# Mutating a minibinder against an N-acetyltransferase domain

The target, an N-acetyltransferase domain-containing protein from Hyphomicrobiales: MTSFIALRQASRRDASELAILADIASRGFASWLWFAGVENGVSDTPLERGRLKMGEEEAVGSWRDAVIAEAYGEVAGVAIGHALGEGIGDIEATIPATAPMVALQKTVVGSWFIGSLGVYRHLRGIGIGRRLLDDQIERADSRPVSLITASDNEAALSLYGRNGFLEAARADAVPLFDNSKRHAWVLMTRSAA

The starting binder, 63 residues long: MKGLTRKELVEKIIELLKEIMREIGPIKFEKVLDEAREEMRKTLSYEDIRKISYIVGYYFGIF

Predicted structure:
Amino acid sequence: MTSFIALRQASRRDASELAILADIASRGFASWLWFAGVENGVSDTPLERGRLKMGEEEAVGSWRDAVIAEAYGEVAGVAIGHALGEGIGDIEATIPATAPMVALQKTVVGSWFIGSLGVYRHLRGIGIGRRLLDDQIERADSRPVSLITASDNEAALSLYGRNGFLEAARADAVPLFDNSKRHAWVLMTRSAA
Amino acid sequence: MKGLTRKELVEKIIELLKEIMREIGPIKFEKVLDEAREEMRKTLSYEDIRKISYIVGYYFGIF
């Protein structure tokens, strides 16, 4: 076993680290979304806005929903998950780039949704991602587990495929920049045990 | 207020906030949502505010 890996609940003081790891997990999509705070003058950088959002008390996907993995006494990764309740049907995607993800999420009401799972680059390949995923599956209890990852994220697709996840659907991702590489958002699900 | 259950009140707040967001756009709406949360904390539970925030605040990168 990987006894050098310890999992803990995040605290609000972890908000900066959570923002970094969530942005890593999203491969920059989170910071692209956070840029609005810079444009409206509430934050100096997208990362500062991410820190504020991760520190919110009532926000879904903030520190209260986060599990931190530590390895060798340092923060190594995060998983953020929550149950997808019936309220998902009431979400309106007001930013075009989020619409494909919202549409996919609406097909998996009742699942445990993993919104972020990220590991620092220098600590990958030693079981941290697997340990975080196992913990999320356990937290799902008797629910199916769902997540969305990019079609060109081969490492993520491999991790999930080896752990009983199957592709359930996909939707074309909206390019974030004019010259963005094209990909799809892939909805993956794991049946309840 | 009179004749509304807590669930009905939460649903009405969601509808109002969505209408505001459609009118002023998601960027300007962020400040409105922050102010609404301060008001909601006076009367609504953590779970109600969390549900409202999830439904109307999706734009702000909650996931």

The binder's second helix faces the target's charged R49, E56 and E58. Its third helix runs past the target's E58, R64 and D65 toward nonpolar V60, I88, I91 and V102. All structures and outcomes here come from computation, not from experiment.

## 1. Position 57

Binder G57, in the third helix, has no stable contact with the target. What does G to S at position 57 do?

The modelled interaction gets stronger, and the mutation is kept. S57 finds no stable partner either, though binder D34 no longer lies near the like-charged target E56. Serine may steady the helix better than flexible glycine.

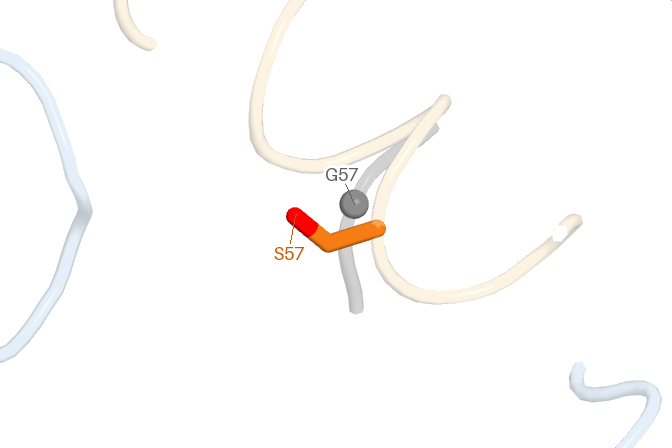
G to S at position 57, with no target residue near enough to draw; close-ups show old side chains in gray, new ones in orange and target residues in blue. Throughout, dashed lines are the polar contacts of just the one model drawn; a bond that most other predictions lack is treated as absent in the text.

## 2. Positions 47, 51 and 54

In the third helix, binder Y54 rests on target V60 and I91, while E47 and K51 make no lasting contact. What follows from E to D at position 47, K to Y at position 51 and Y to R at position 54?

A large predicted loss follows, with no reliable placement of the binder. Arginine plausibly suits that nonpolar patch poorly, but the mutations are not tested separately.

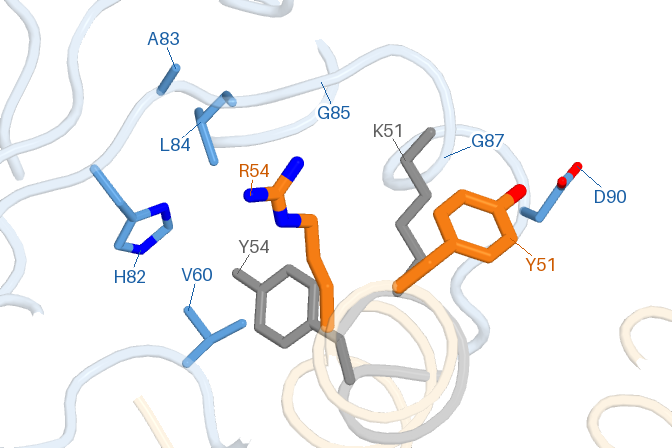
Y to R at position 54 and K to Y at position 51, near target V60, H82 and L84.

## 3. Position 59

Binder Y59, late in the third helix, lies against target E92, and its backbone hydrogen-bonds to T94. How does Y to E at position 59 fare?

The modelled interaction gets weaker. E59 hydrogen-bonds to target T94, I95 and T98, but the binder shifts and its R6 loses a salt bridge to target D90. The new bonds apparently do not repay the rearrangement.

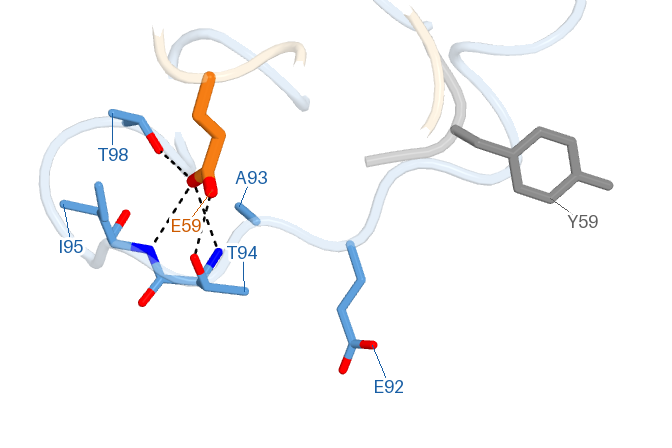
Y to E at position 59, with target E92 to I95 and T98, the old binder overlaid on the new pose.

## 4. Position 59

Binder Y59 still lies against target E92 and T94. What about Y to K at position 59?

This is a predicted loss. The binder moves, leaving K59 against target I95 and near R49, whose positive charge probably repels it.

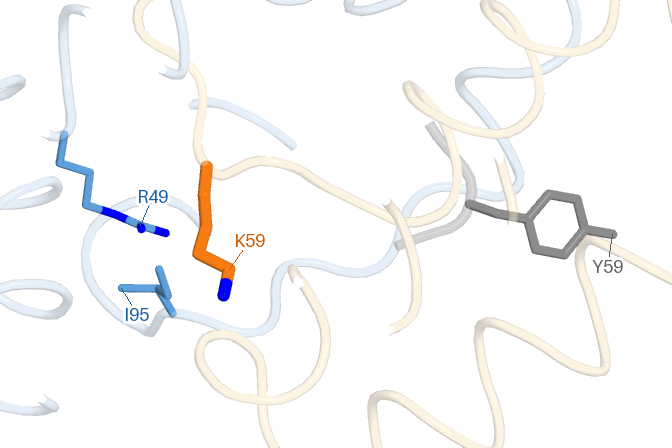
Y to K at position 59, with target R49 and I95, the old binder overlaid on the new pose.

## 5. Position 55

Binder I55, in the third helix, touches target D90. What comes of I to Y at position 55?

The modelled interaction weakens. Y55 leans on target I91 instead, and the salt bridge from binder R6 to target D90 disappears. The ring may be too bulky here.

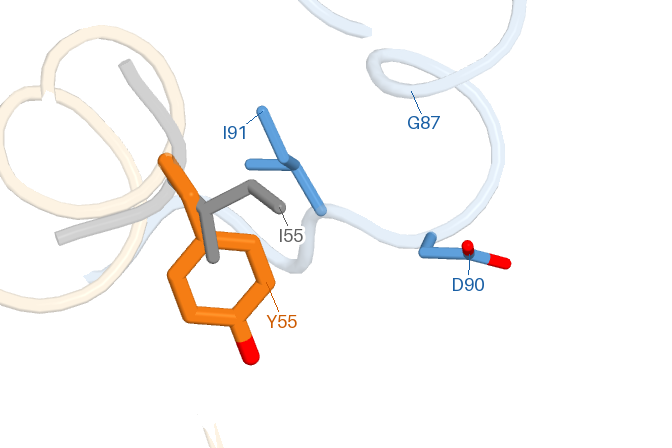
I to Y at position 55, with target G87, D90 and I91.

## 6. Positions 53, 54 and 59

Binder S53 has no regular partner, Y54 meets target V60 and I91, and Y59 meets E92 and T94. What happens with S to L at position 53, Y to F at position 54 and Y to E at position 59?

The result is a predicted gain, and all three carry forward. L53 reaches target E58, F54 adds I88 to its nonpolar neighbours, and E59 hydrogen-bonds with the backbone at E92 and T94. Better hydrophobic packing is a plausible cause. E59 alone gave a predicted loss, so its companions seem to matter, though neither can be singled out.

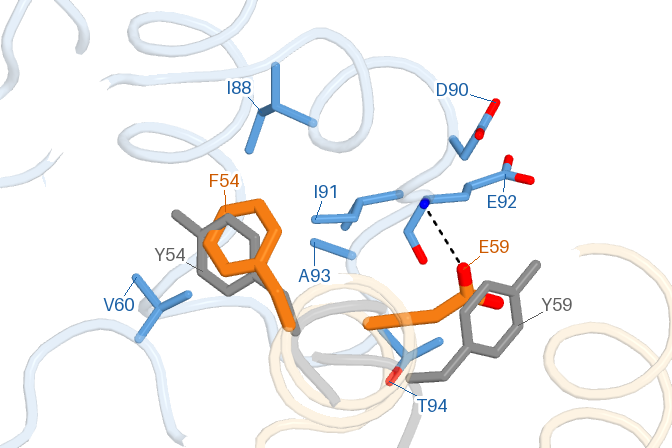
Y to F at position 54 and Y to E at position 59, with target V60, I88 and D90 to T94.

## 7. Position 37

Binder R37, in the second helix, forms a salt bridge with target E56 and sits near the like-charged K53. What is the effect of R to P at position 37?

The modelled interaction gets much weaker, and no dependable pose emerges. Proline removes the charge and probably disrupts the helix, since it lacks a backbone NH.

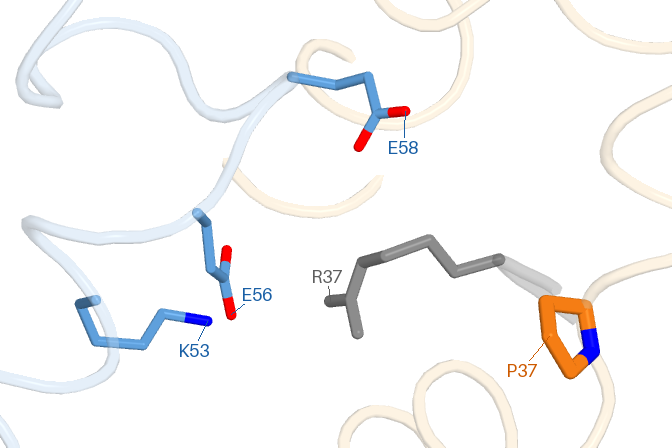
R to P at position 37, overlaid on the earlier pose, with target K53, E56 and E58.

## 8. Positions 49, 58 and 63

Binder I49 touches target E58, Y58 touches I91, and the terminal F63 meets L33, T98 and R49. How do I to V at position 49, Y to M at position 58 and F to W at position 63 fare together?

They bring a predicted loss. Each keeps its partners, but binder F54 slips from target I88 and I91 toward H82. That may be the cost, though no single mutation can be blamed.

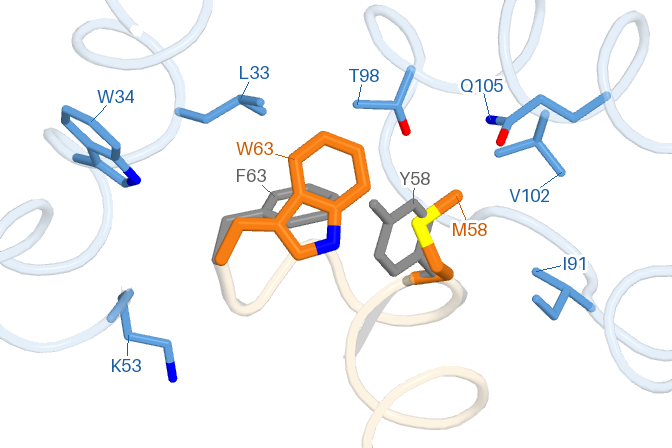
F to W at position 63 and Y to M at position 58, with target L33, W34, I91 and T98.

## 9. Position 30

Binder E30, in the second helix, touches target V42 and forms a salt bridge with R49. What does E to I at position 30 do?

The predicted loss is large. I30 keeps the contact with target V42 but cannot pair with R49, suggesting that the charge is what counts.

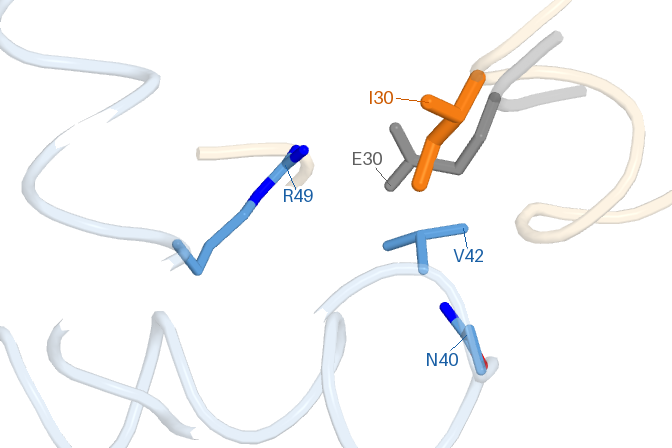
E to I at position 30, with target N40, V42 and R49.

## 10. Position 53

Binder L53 sits against target E58. How does L to M at position 53 compare?

The modelled interaction is weaker. M53 only grazes target E58; branched leucine probably fills this space better than flexible methionine.

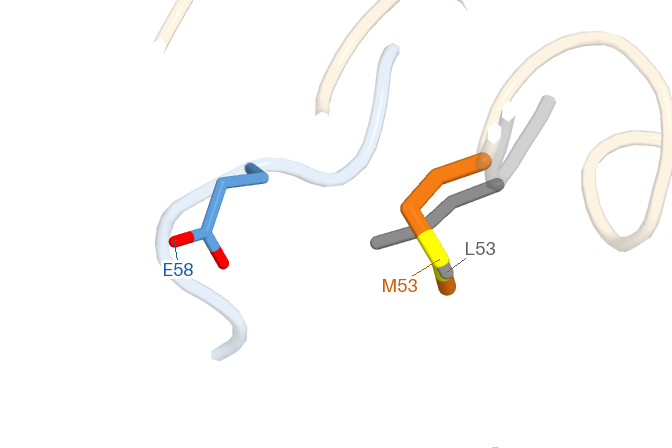
L to M at position 53, with target E58.

## 11. Position 50

Binder R50, in the third helix, lies along target E58 and V60 and forms a salt bridge with D65. What follows from R to Y at position 50?

The modelled interaction weakens sharply. Y50 still touches target E58 and V60, but the salt bridge goes and the binder shifts. This acidic patch seems to need a positive partner.

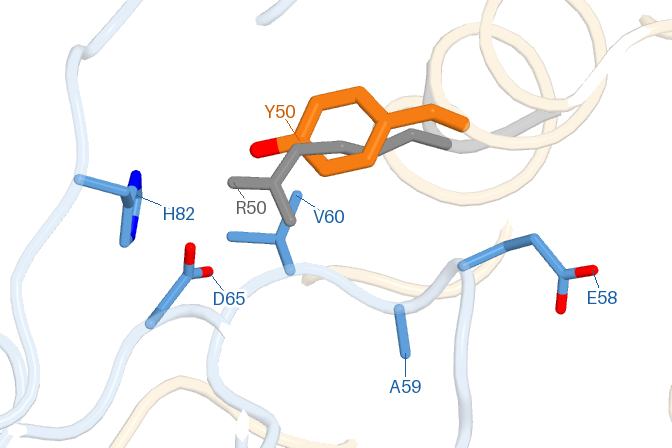
R to Y at position 50, with target E58, V60 and D65.

## 12. Position 30

Binder E30 still touches target V42 and pairs with R49. What about E to V at position 30?

A large predicted loss results. Like isoleucine, valine retains target V42 and gives up R49, again pointing to the salt bridge. Both also favor helices less than glutamate does.

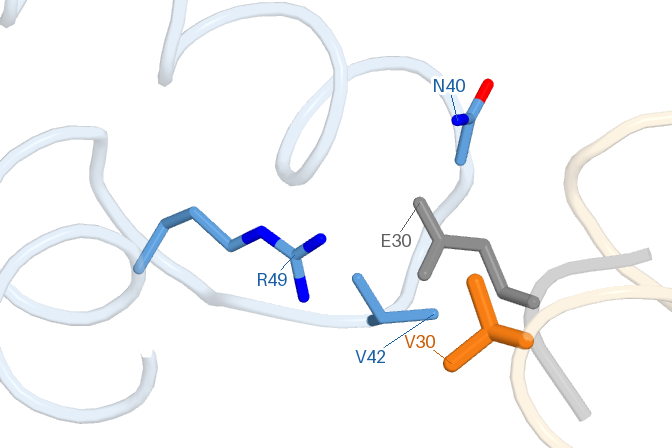
E to V at position 30, with target N40, V42 and R49.

## 13. Positions 50, 55 and 59

Binder R50 pairs with target D65, I55 touches G87, D90 and I91, and E59 bonds to E92 and T94. What comes of R to E at position 50, I to L at position 55 and E to W at position 59?

The modelled interaction gets far weaker, and the binder's position becomes uncertain. Repulsion between binder E50 and target E58 and D65 is a likely contributor, but the other mutations may add to it.

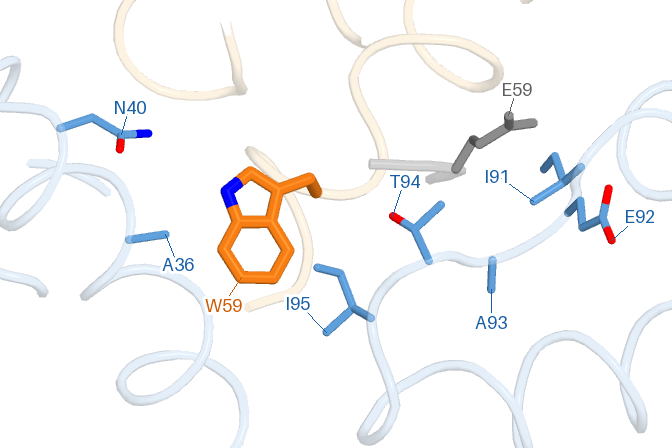
E to W at position 59, overlaid on the earlier pose, with target I91 to I95.

## 14. Position 58

Binder Y58, in the third helix, rests on target I91. What does Y to V at position 58 do?

It gives a predicted loss. The binder shifts, V58 meets target I95, and binder I55 also loses target I91. Valine may be too small to stand in for the ring.

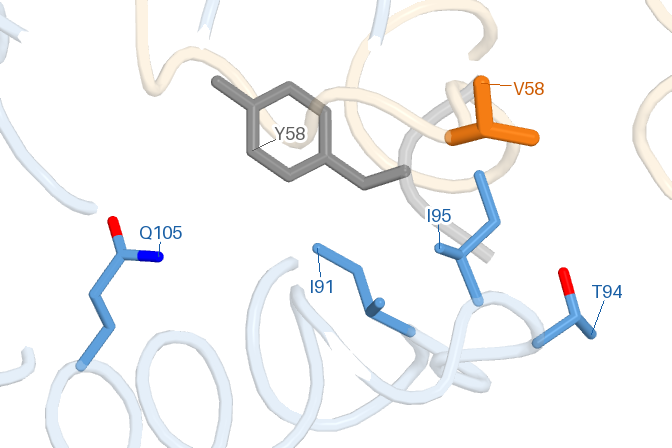
Y to V at position 58, with target I91, T94, I95 and Q105.

## 15. Position 59

Binder E59 hydrogen-bonds to the target loop at E92 and T94. How does E to I at position 59 fare?

The modelled interaction gets weaker. The binder moves, and I59 lands on target L33. Losing the loop's hydrogen bonds probably hurts in this design, although glutamate was no benefit on its own earlier.

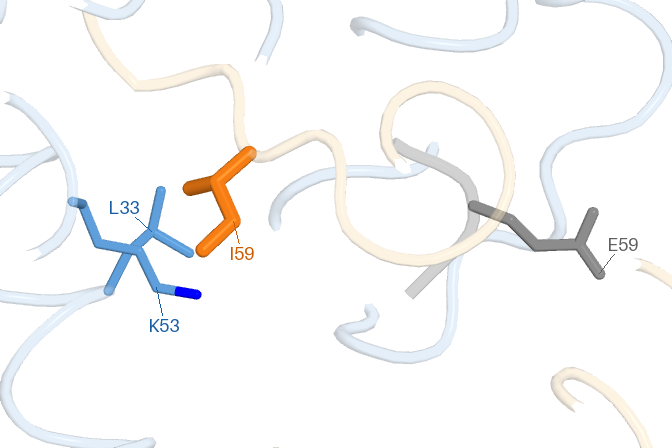
E to I at position 59, with target L33 and K53, the old binder overlaid on the new pose.

## 16. Position 27

Binder I27, early in the second helix, touches target N40. What is the effect of I to K at position 27?

The modelled interaction is essentially unchanged, and the best design so far retains I27. K27 also touches target N40, perhaps because lysine's carbon chain can make the same contact.

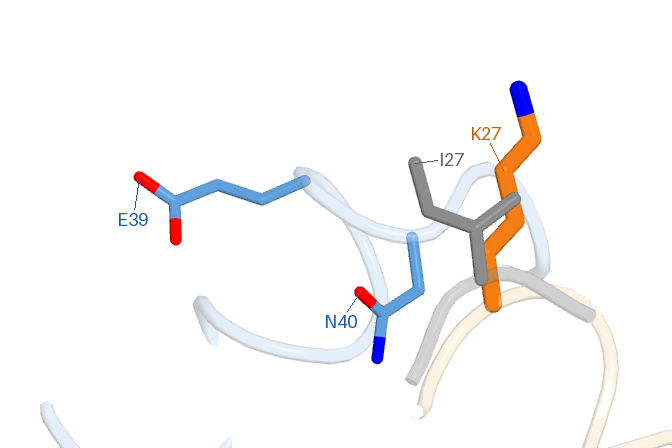
I to K at position 27, with target E39 and N40.

## 17. Position 21

Binder M21, in the first helix, has no persistent target contact. What follows from M to Q at position 21?

The modelled interaction strengthens, and the mutation stays. The binder shifts so that its Q21 touches target T94 and its P26 meets T94 and I95. Polar glutamine may suit the threonine, although the gain could come from the wider repositioning.

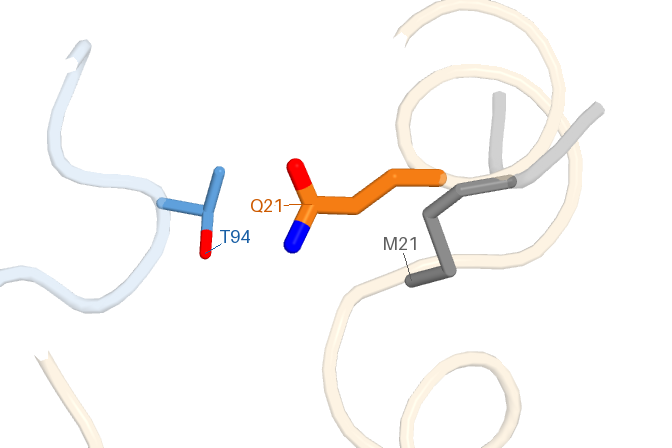
M to Q at position 21, with target T94.

## 18. Positions 30, 37 and 54

Binder E30 now pairs with target R49 and K53, R37 pairs with E56, and F54 lies on V60, G87, I88 and I91. What happens with E to D at position 30, R to I at position 37 and F to Y at position 54?

The outcome is a predicted loss, with the binder docked differently. D30 meets target I20 and L47, I37 meets T45, and Y54 meets G28, W32, L176 and F177. Shortening one charged side chain and removing another may unseat the original pose, but their separate effects are unknown.

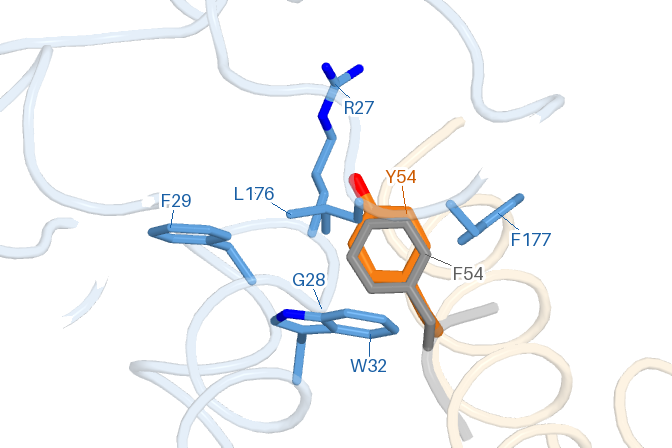
F to Y at position 54, with target G28, W32, L176 and F177, the old binder overlaid on the new pose.

## What the predictions favor

Design 17 is the best overall, with a confidently modelled interface and a large predicted gain over the start. It carries Q21, L53, F54, S57 and E59.

Its sequence: MKGLTRKELVEKIIELLKEIQREIGPIKFEKVLDEAREEMRKTLSYEDIRKILFIVSYEFGIF

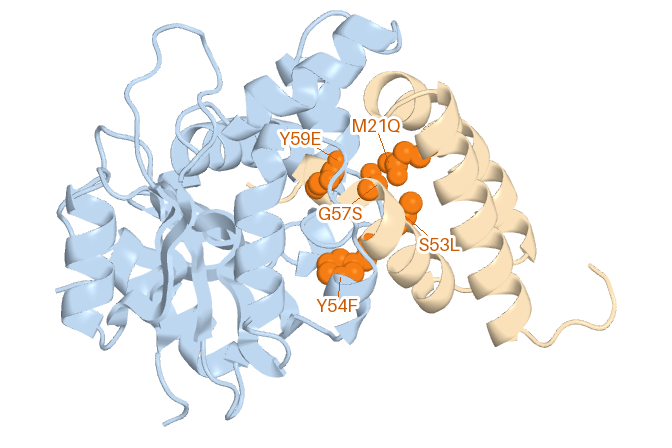
The final complex, with the target pale blue, the binder pale orange and side chains that differ from the start as orange spheres.

The predictions favor complementary charges: binder E30 against target R49 and K53, binder R50 against target D65, and probably binder R37 against target E56.

Beside these, they favor close packing along the third helix: leucine at 53 against target E58, phenylalanine at 54 on V60, I88 and I91, and isoleucine at 55 by D90. Tyrosine at 58 ends up hydrogen-bonding to target H82 and Q105, while binder I62 and F63 cover further, largely nonpolar surface.

Polar side chains fit at binder positions 21 and 57, with Q21 on target T94 and S57 finally bonding to target K53. Glutamate at 59 bonds to the target's T94 region, but is favored only alongside L53 and F54. Position 27 tolerates lysine.

The predictions argue against nonpolar residues at 30, proline at 37, losing the positive charge at 50, methionine at 53, tyrosine at 55, valine at 58, and lysine or isoleucine at 59.